# Side-chain changes in a nanobody against an anti-sigma factor antagonist

The target was the anti-sigma factor antagonist from *Gemmobacter*.

Target sequence: MHFATHILNGITFVTPDAARLDASTAPALREMLVGCLDAGAQSVVLDLTGVTFLDSSALGALIAAAKRAGRNGPFAVCGVQPAVARLFALTHMDRVFTVHPSKAEALARSTA

Starting nanobody, numbered sequentially along the chain: EVQLVESGGGLVQAGGSLRLSCVASGITSSLNFMAWYRQPPGNERDWVATIVQDFTNYADSVKGRFTVSRDNAKNTLYLQMNSLEPEDTATYYCWDFGSEIWGQGTLVTVSS

Modelled complex:
């Protein structure tokens, strides 16, 4: 599993290169996200634009990042495809981490 | 095939406690991706709680009063309900995200 990272306006965007995030990728995903936060990134956004599937292991990785960031902390996701958006709605993940419809919205919200 | 059977409902006075059970059959993995819902009489089905791996998430109306747990040896998900209020009166359902099935429900009636 490989991640593209880049910084825009103080936000570290992390983009997975796979359409599916599952048990085989969840450890690497967690290490990448928690690692950015541990290194002191002021804001970390996971870009899910290319992701069409998450299982419980991948969702656990996102939860781990949210717990590391703390309540109202600097971790969010963006670019959520319909299937993943439905999963987040049904599991109420908006209570755990911030979900933005797009990268542009994540940038706009973080400057406001 | 997957089946979910809820039990433990009944009539209880306000301030009382009940423990609901959801016994799963046909599931070969742990109870890692499940939820509790409830349907008050004449109303829509409302989310109560979700369990993802070892993480639990609760609706605001039940947080601090309800606790989800599981016993993998018995293939059973539990909902411990304390400090029950008349507004908790509903049919309670468990839901398995993996198989996308509901149980039959168990009725809880909380009298004032």
């Amino acid at each position: 599993m490989h991640f593209a990272t880049h910084i825009l306006n103080g936000i570290t965007f992390v983009t997975p290169d796979a359409a599916r995030l599952d048990a085989s990728t969840a450890p690497a995903l967690r290490e990448m996200l928690v690692g950015c936060l541990d290194a002191g990134a002021q804001s970390v956004v996971l870009d899910l634009t290319g992701v069409t599937f998450l299982d419980s292991s991948a969702l656990g990785a996102l939860i781990a990042a949210a717990k590391r960031a703390g309540r109202n902390g600097p971790f969010a996701v963006c670019g959520v495809q319909p299937a993943v958006a439905r999963l987040f709605a049904l599991t109420h993940m908006d209570r755990v981490f911030t979900v933005h419809p797009s990268k542009a919205e994540a940038l706009a919200r973080s400057t406001a | 095939e997957v089946q979910l059977v809820e039990s433990g409902g009944g009539l209880v006075q306000a301030g009382g406690s009940l423990r609901l059970s959801c016994v799963a059959s046909g599931i070969t993995s742990s109870l890692n991706f499940m939820a509790w819902y409830r349907q008050p009489p004449g109303n829509e089905r409302d989310w109560v709680a979700t369990i993802v791996q070892d993480f639990t998430n609760y609706a605001d109306s039940v947080k601090g009063r309800f606790t989800v747990s599981r016993d993998n040896a018995k293939n059973t998900l539990y909902l411990q309900m304390n400090s029950l209020e008349p507004e908790d009166t509903a049919t309670y359902y468990c839901w398995d995200f993996g198989s996308e099935i509901w149980g039959q429900g168990t009725l809880v009636t909380v009298s004032s």

All structures and binding outcomes described here were computed predictions rather than measurements.

## The binding loops

The first mutant carried F33Y in CDR1, where the binder's phenylalanine lay against target residues S56, L59, L87 and T91. The prediction flagged a possible large loss of affinity relative to the starting design. No reliable binding pose emerged, perhaps because this largely nonpolar patch had little room for an added hydroxyl.

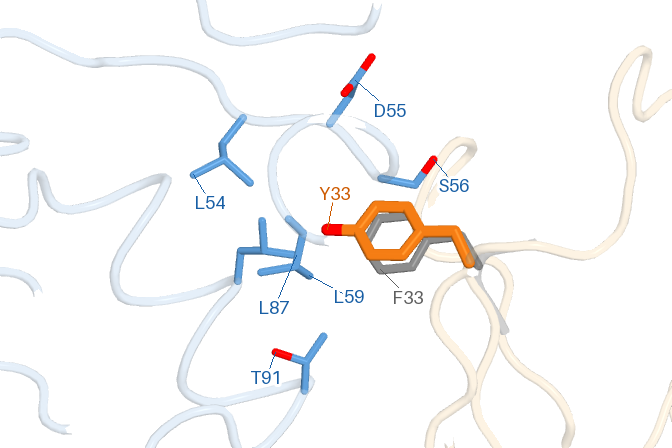
F33Y near target residues S56, L59, L87 and T91, with the old side chain in gray, the new one in orange and the target's residues in blue. Dashes in these pictures mark polar contacts in a single prediction; the text counts only contacts that most of the models share.

The binder was next changed by E100D, shortening a CDR3 glutamate that had no consistent contact with the target. What followed was a predicted impairment of binding. The mutant could not be placed with confidence, and the contacts did not explain why.

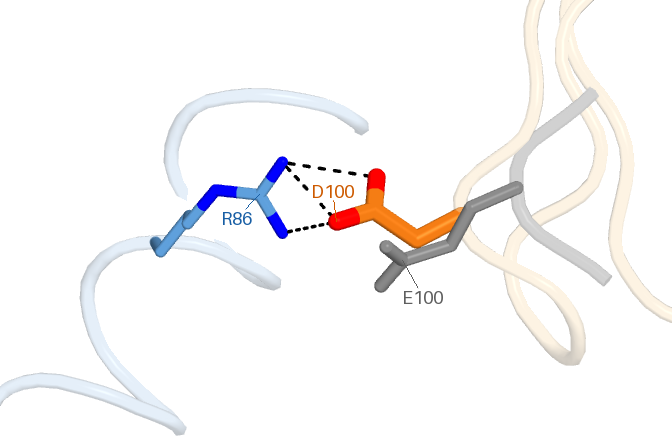
E100D shown with target residue R86.

T50R replaced a CDR2 threonine that rested on the target's T91. Once it was made, the binder was expected to grip the target far more loosely than the running best, still the starting design. The complex had no dependable arrangement, suggesting that a long, charged side chain could not fit where threonine had.

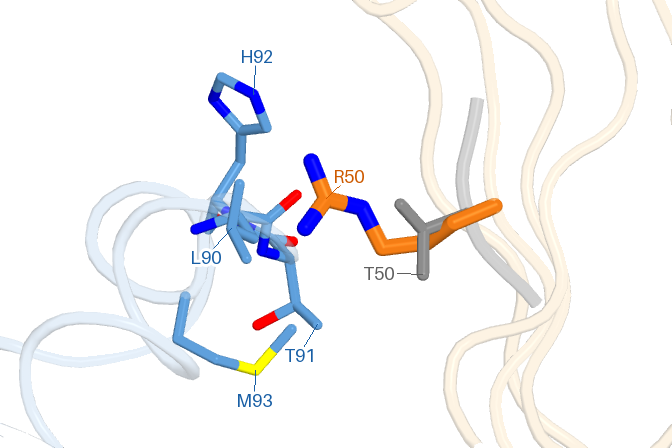
T50R laid onto the earlier design's pose, beside target residues L90, T91, H92 and M93.

Q53L altered a CDR2 glutamine that hydrogen-bonded to the target's S56. Relative to the running best, it was predicted to be strongly detrimental to binding. The pose became uncertain. Leucine's branched, nonpolar side chain was probably a poor partner for the serine hydroxyl.

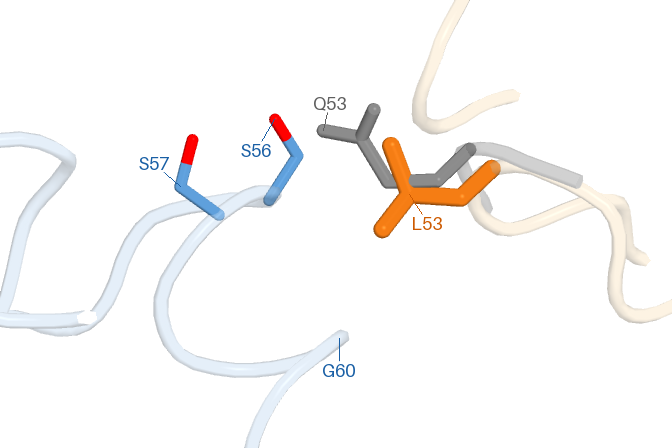
Q53L with target residues S56, S57 and G60.

In CDR3, F97K put lysine in place of a ring that touched the target's L90 and T91. It was flagged for a possible steep fall in predicted affinity. No convincing complex was obtained, plausibly because bringing a charge against a leucine-rich helix face would cost it its surrounding water.

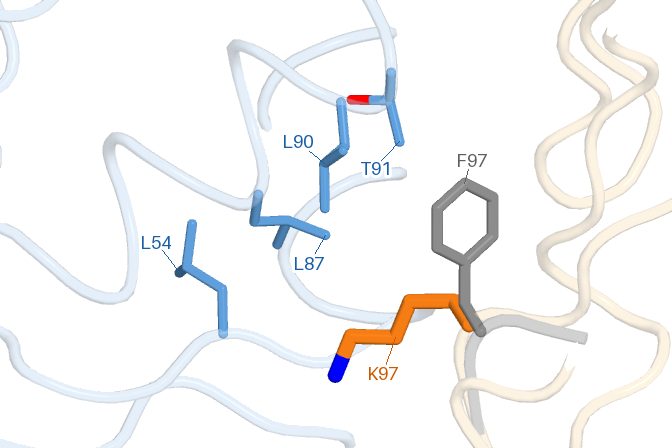
F97K alongside target residues L87, L90 and T91.

## CDR2 at the target's I63 and V96

The binder was then changed by F55R, at a phenylalanine that leaned on the target's I63 and V96. A severe impairment of modelled binding followed. The mutant found no well-defined position, and arginine's charged tip was presumably ill suited to these aliphatic side chains.

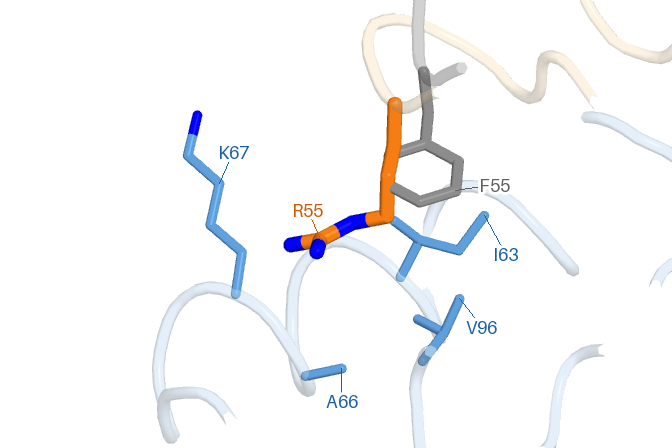
F55R near target residues I63, A66, K67 and V96.

F55V exchanged the same ring for a small hydrophobic side chain. With this change, the binder was predicted to hold the target more loosely than the running best did. Valine still met the target's I63 but no longer reached V96, and the binder's V52 and Q53 lost their respective packing and hydrogen bond with the target's S56. Hydrophobicity without reach appeared insufficient.

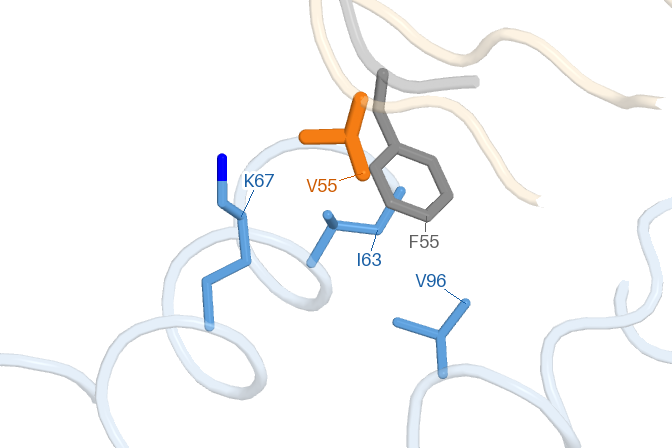
F55V with target residues I63, K67 and V96.

F55S offered the target's I63 and V96 a small polar residue instead of the ring. It was computed to be highly detrimental to binding and left no trustworthy pose. Together, the three substitutions suggested a need for both bulk and nonpolar character, since valine, which kept the latter, suffered least. The starting design remained the running best.

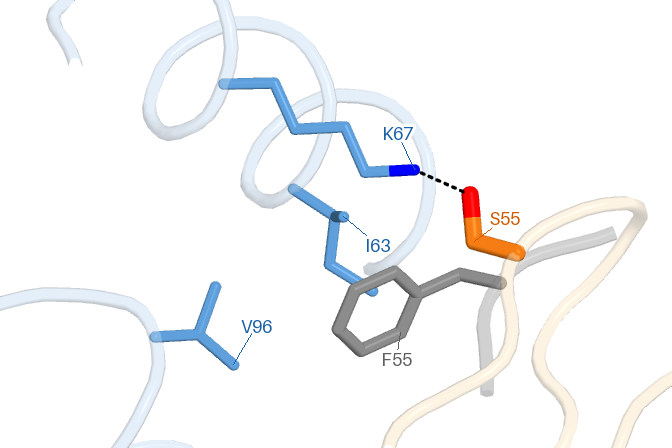
F55S beside target residues I63, K67 and V96.

## Around the target's S56 and T91

F33L placed leucine at the CDR1 position where phenylalanine contacted the target's S56, L59, L87 and T91. The prediction pointed to a possible affinity gain, and this mutant became the running best. Leucine touched only S56 and L87 of the target, so broader contact was not the explanation. Given the tyrosine result, a smaller nonpolar side chain may have fitted a restricted space more comfortably.

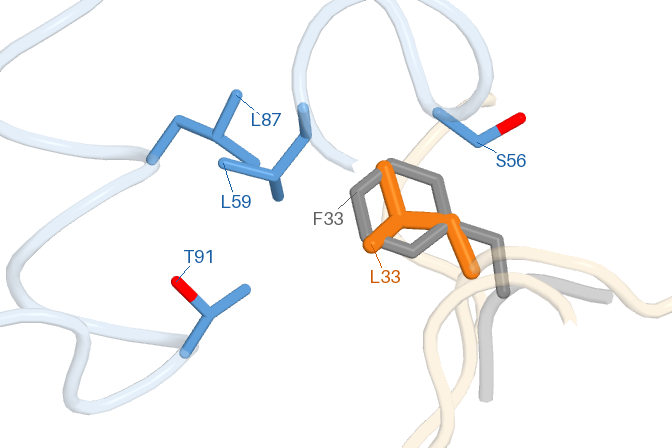
F33L among target residues S56, L59, L87 and T91.

With F33L retained, the binder was changed by Q53G, removing a side chain that now rested against the target's S56. Predicted binding was impaired. Glycine made no lasting contact, and the binder's F97 lost touch with the target's T91. The glutamine may have helped to seat the wider interface.

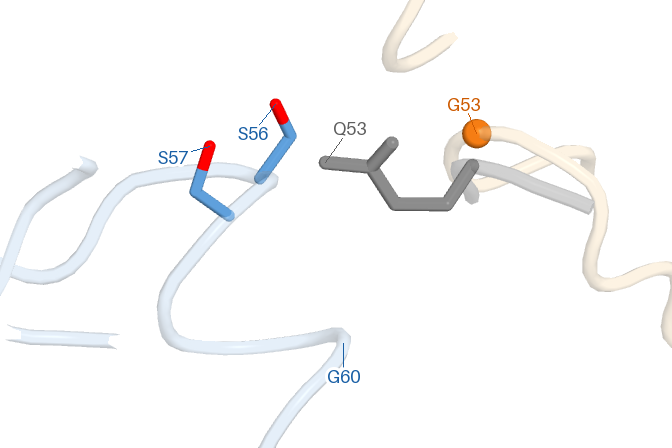
Q53G near target residues S56, S57 and G60.

T50R was tried again in the F33L background, where the threonine still lay on the target's T91. The modelled grip was far looser than that of the running best. Again no reliable pose was found, implying that the smaller residue at binder position 33 had not made room for arginine.

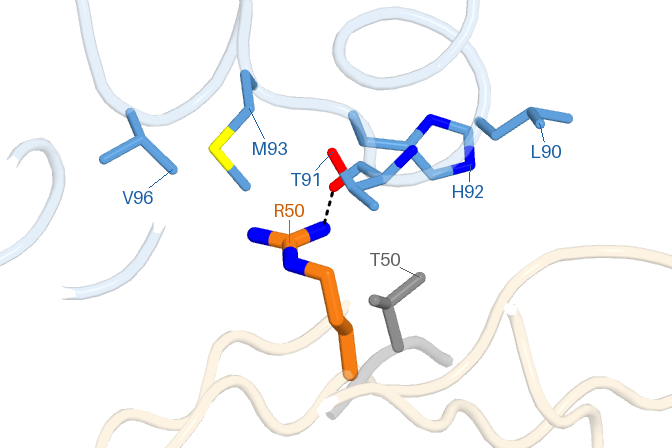
T50R with target residues L90, T91, H92, M93 and V96.

Q53E converted the glutamine beside the target's S56 into an acid of similar shape. It was predicted to be roughly neutral for binding and was not carried forward. Glutamate both touched that serine and hydrogen-bonded to it, suggesting that length and a polar tip mattered more than charge.

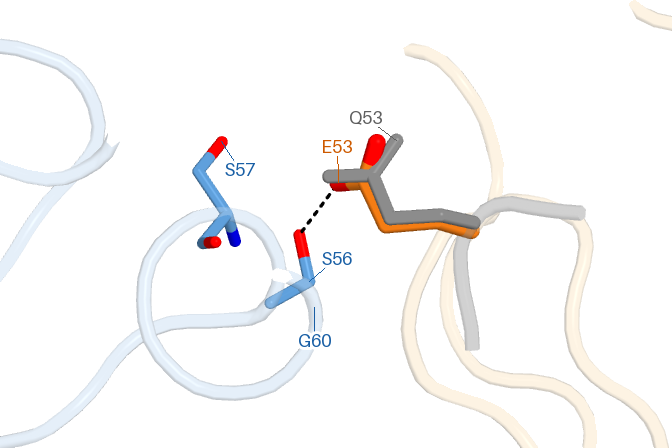
Q53E alongside target residues S56, S57 and G60.

V52T swapped a methyl group for a hydroxyl on a CDR2 valine that nestled against the target's L59 and I63. The calculation flagged a possible major loss of affinity, and the binder's placement became doubtful. Because the two residues are nearly the same size, the likely cause was the burial of a polar group against a hydrophobic surface.

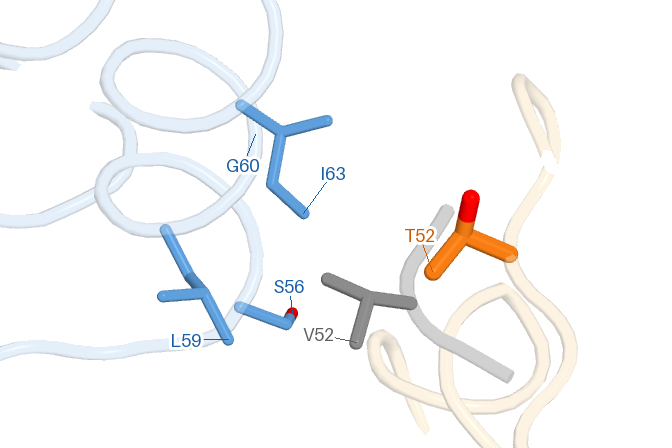
V52T near target residues S56, L59, G60 and I63.

The binder was changed by F97Y, adding a hydroxyl to the ring that met the target's L90 and T91. No net effect on binding was predicted, and the running best kept its phenylalanine. Tyrosine lay against the target's L87 and L90. Its hydroxyl may have had more access to water here than at binder position 33.

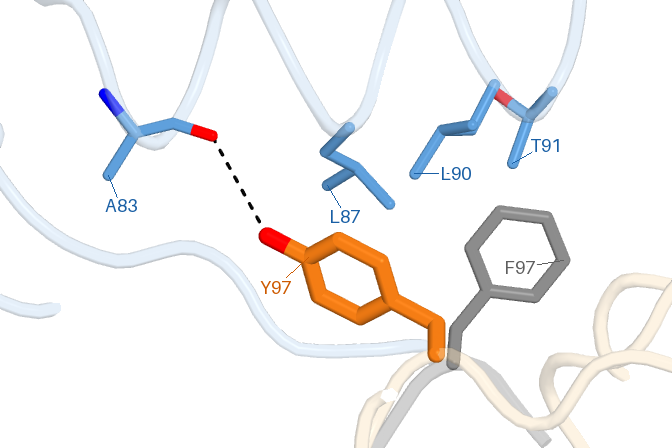
F97Y with target residues A83, L87, L90 and T91.

## The target's H92 loop and the nearby helices

N57L replaced a CDR2 asparagine that hydrogen-bonded to the target's backbone at T91 and H92. Once this change was made, the binder was expected to grip more tightly, and F33L+N57L became the running best. Leucine settled against the target's H92, R95 and V96, while the binder's T50 gained a hydrogen bond to the backbone of the target's T91. The gain probably came from added nonpolar packing, with threonine taking over part of the asparagine's polar role.

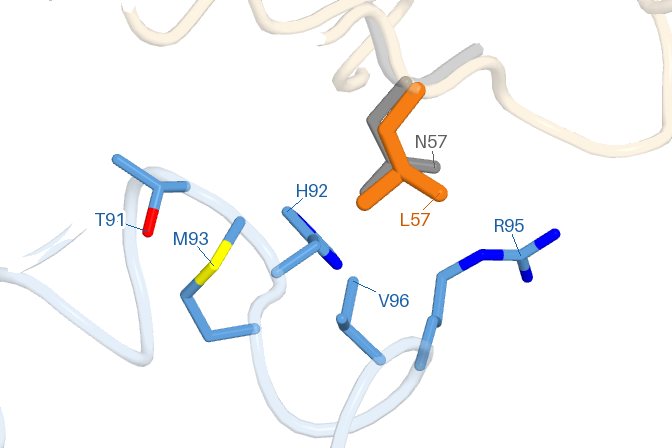
N57L beside target residues T91, H92, R95 and V96.

In that design, Q53A truncated a glutamine that touched the target's S56 and hydrogen-bonded to both its side chain and its backbone. The change was predicted to be detrimental to binding and was dropped. Alanine kept no stable contact with the target, apparently being, like glycine, too short to reach the serine.

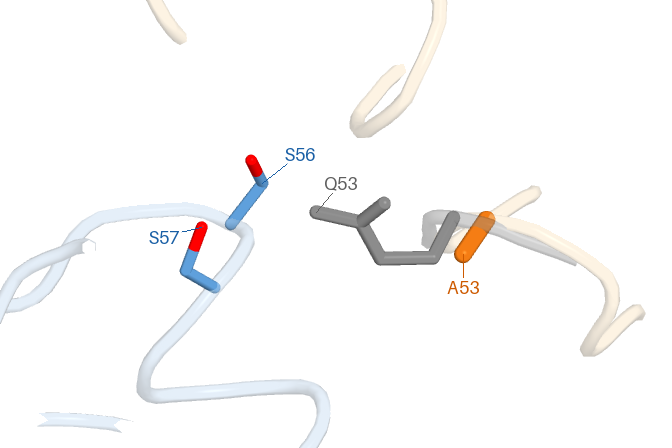
Q53A with target residues S56 and S57.

F97A removed the CDR3 ring, which by then contacted only the target's L87. A possible gain in computed affinity was flagged, and the change joined the running best. Alanine merely grazed that leucine, but the binder's L33 now reached the target's L59, and the binder's W95 met the target's T91. Meanwhile, the binder's Q53 lost hydrogen bonding to the target's S56. Removing the ring may have let neighbouring side chains settle closer, which implied that lysine had fared badly through its charge rather than the missing aromatic group.

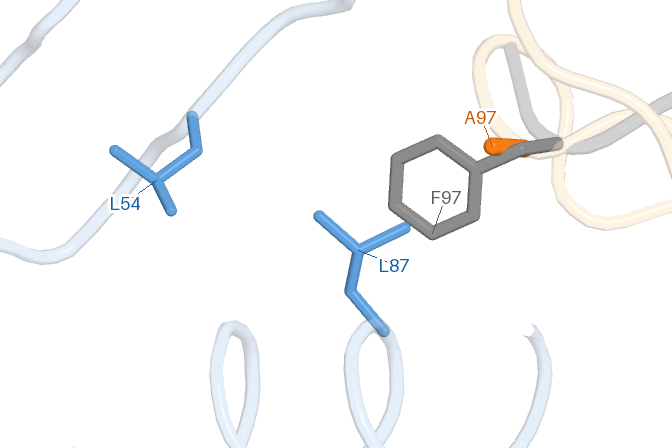
F97A near target residues L54 and L87.

The binder, now carrying F33L+N57L+F97A, was changed by L57F, enlarging the leucine that lay on the target's H92, R95 and V96. Modelled binding showed no net change, so leucine was retained. Phenylalanine contacted the target's I63, M93 and V96. The binder's Q53 regained a hydrogen bond to the target's S56, but the binder's F55 lost its contact with the target's V96, and these shifts may have cancelled out.

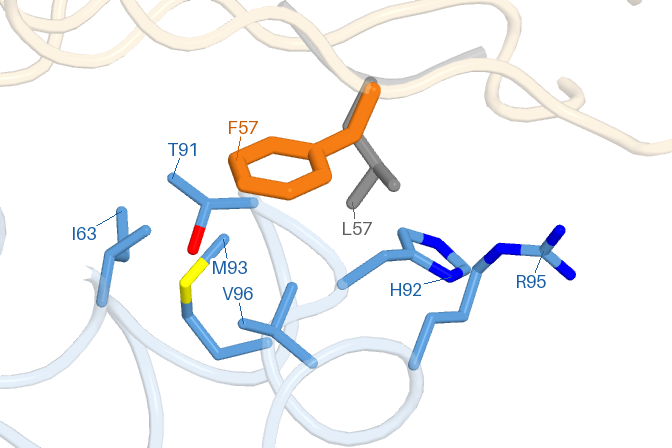
L57F among target residues I63, H92, M93, R95 and V96.

## The interface as a whole

The best design overall carried F33L+N57L+F97A. It was predicted to bind far better than the starting nanobody, and its interface was modelled with confidence.

Final sequence: EVQLVESGGGLVQAGGSLRLSCVASGITSSLNLMAWYRQPPGNERDWVATIVQDFTLYADSVKGRFTVSRDNAKNTLYLQMNSLEPEDTATYYCWDAGSEIWGQGTLVTVSS

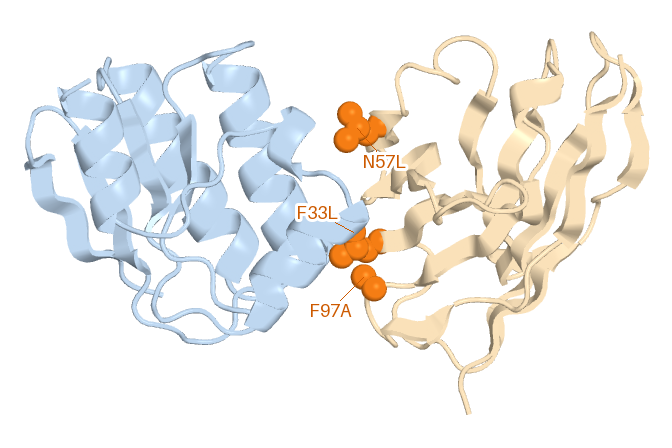
The whole final complex, with the target in pale blue, the binder in pale orange and the side chains changed by F33L+N57L+F97A as orange spheres.

The predictions favored a binder that covered the target's hydrophobic helix faces with nonpolar side chains of suitable size. Leucine suited binder position 33, against the target's S56, L59 and L87, and valine suited position 52, against the target's L59 and I63. Binder position 55 favored a large hydrophobic ring spanning the target's I63, K67 and V96. At binder position 57, near the target's V96, leucine and phenylalanine served about equally. At binder position 97, alanine was preferred to phenylalanine, with the binder's W95 covering the target's L90 and T91.

Polar side chains were favored at binder position 50, where a compact threonine bonded to the backbone of the target's T91, and at position 53, where glutamine or glutamate reached the target's S56. The binder's framework also took part, although no change tested its importance: Y37 hydrogen-bonded to the backbone of the target's L90, W102 rested on that leucine, W47 lay against the target's H92 and R95, and D60 formed a salt bridge with that arginine.

Within the binder, the predictions argued against long, positively charged residues at positions 50, 55 and 97, hydroxyl groups at 33 and 52, small residues at 55, and short or nonpolar residues at 53. They also favored keeping the binder's E100 over aspartate, for reasons the contacts did not reveal.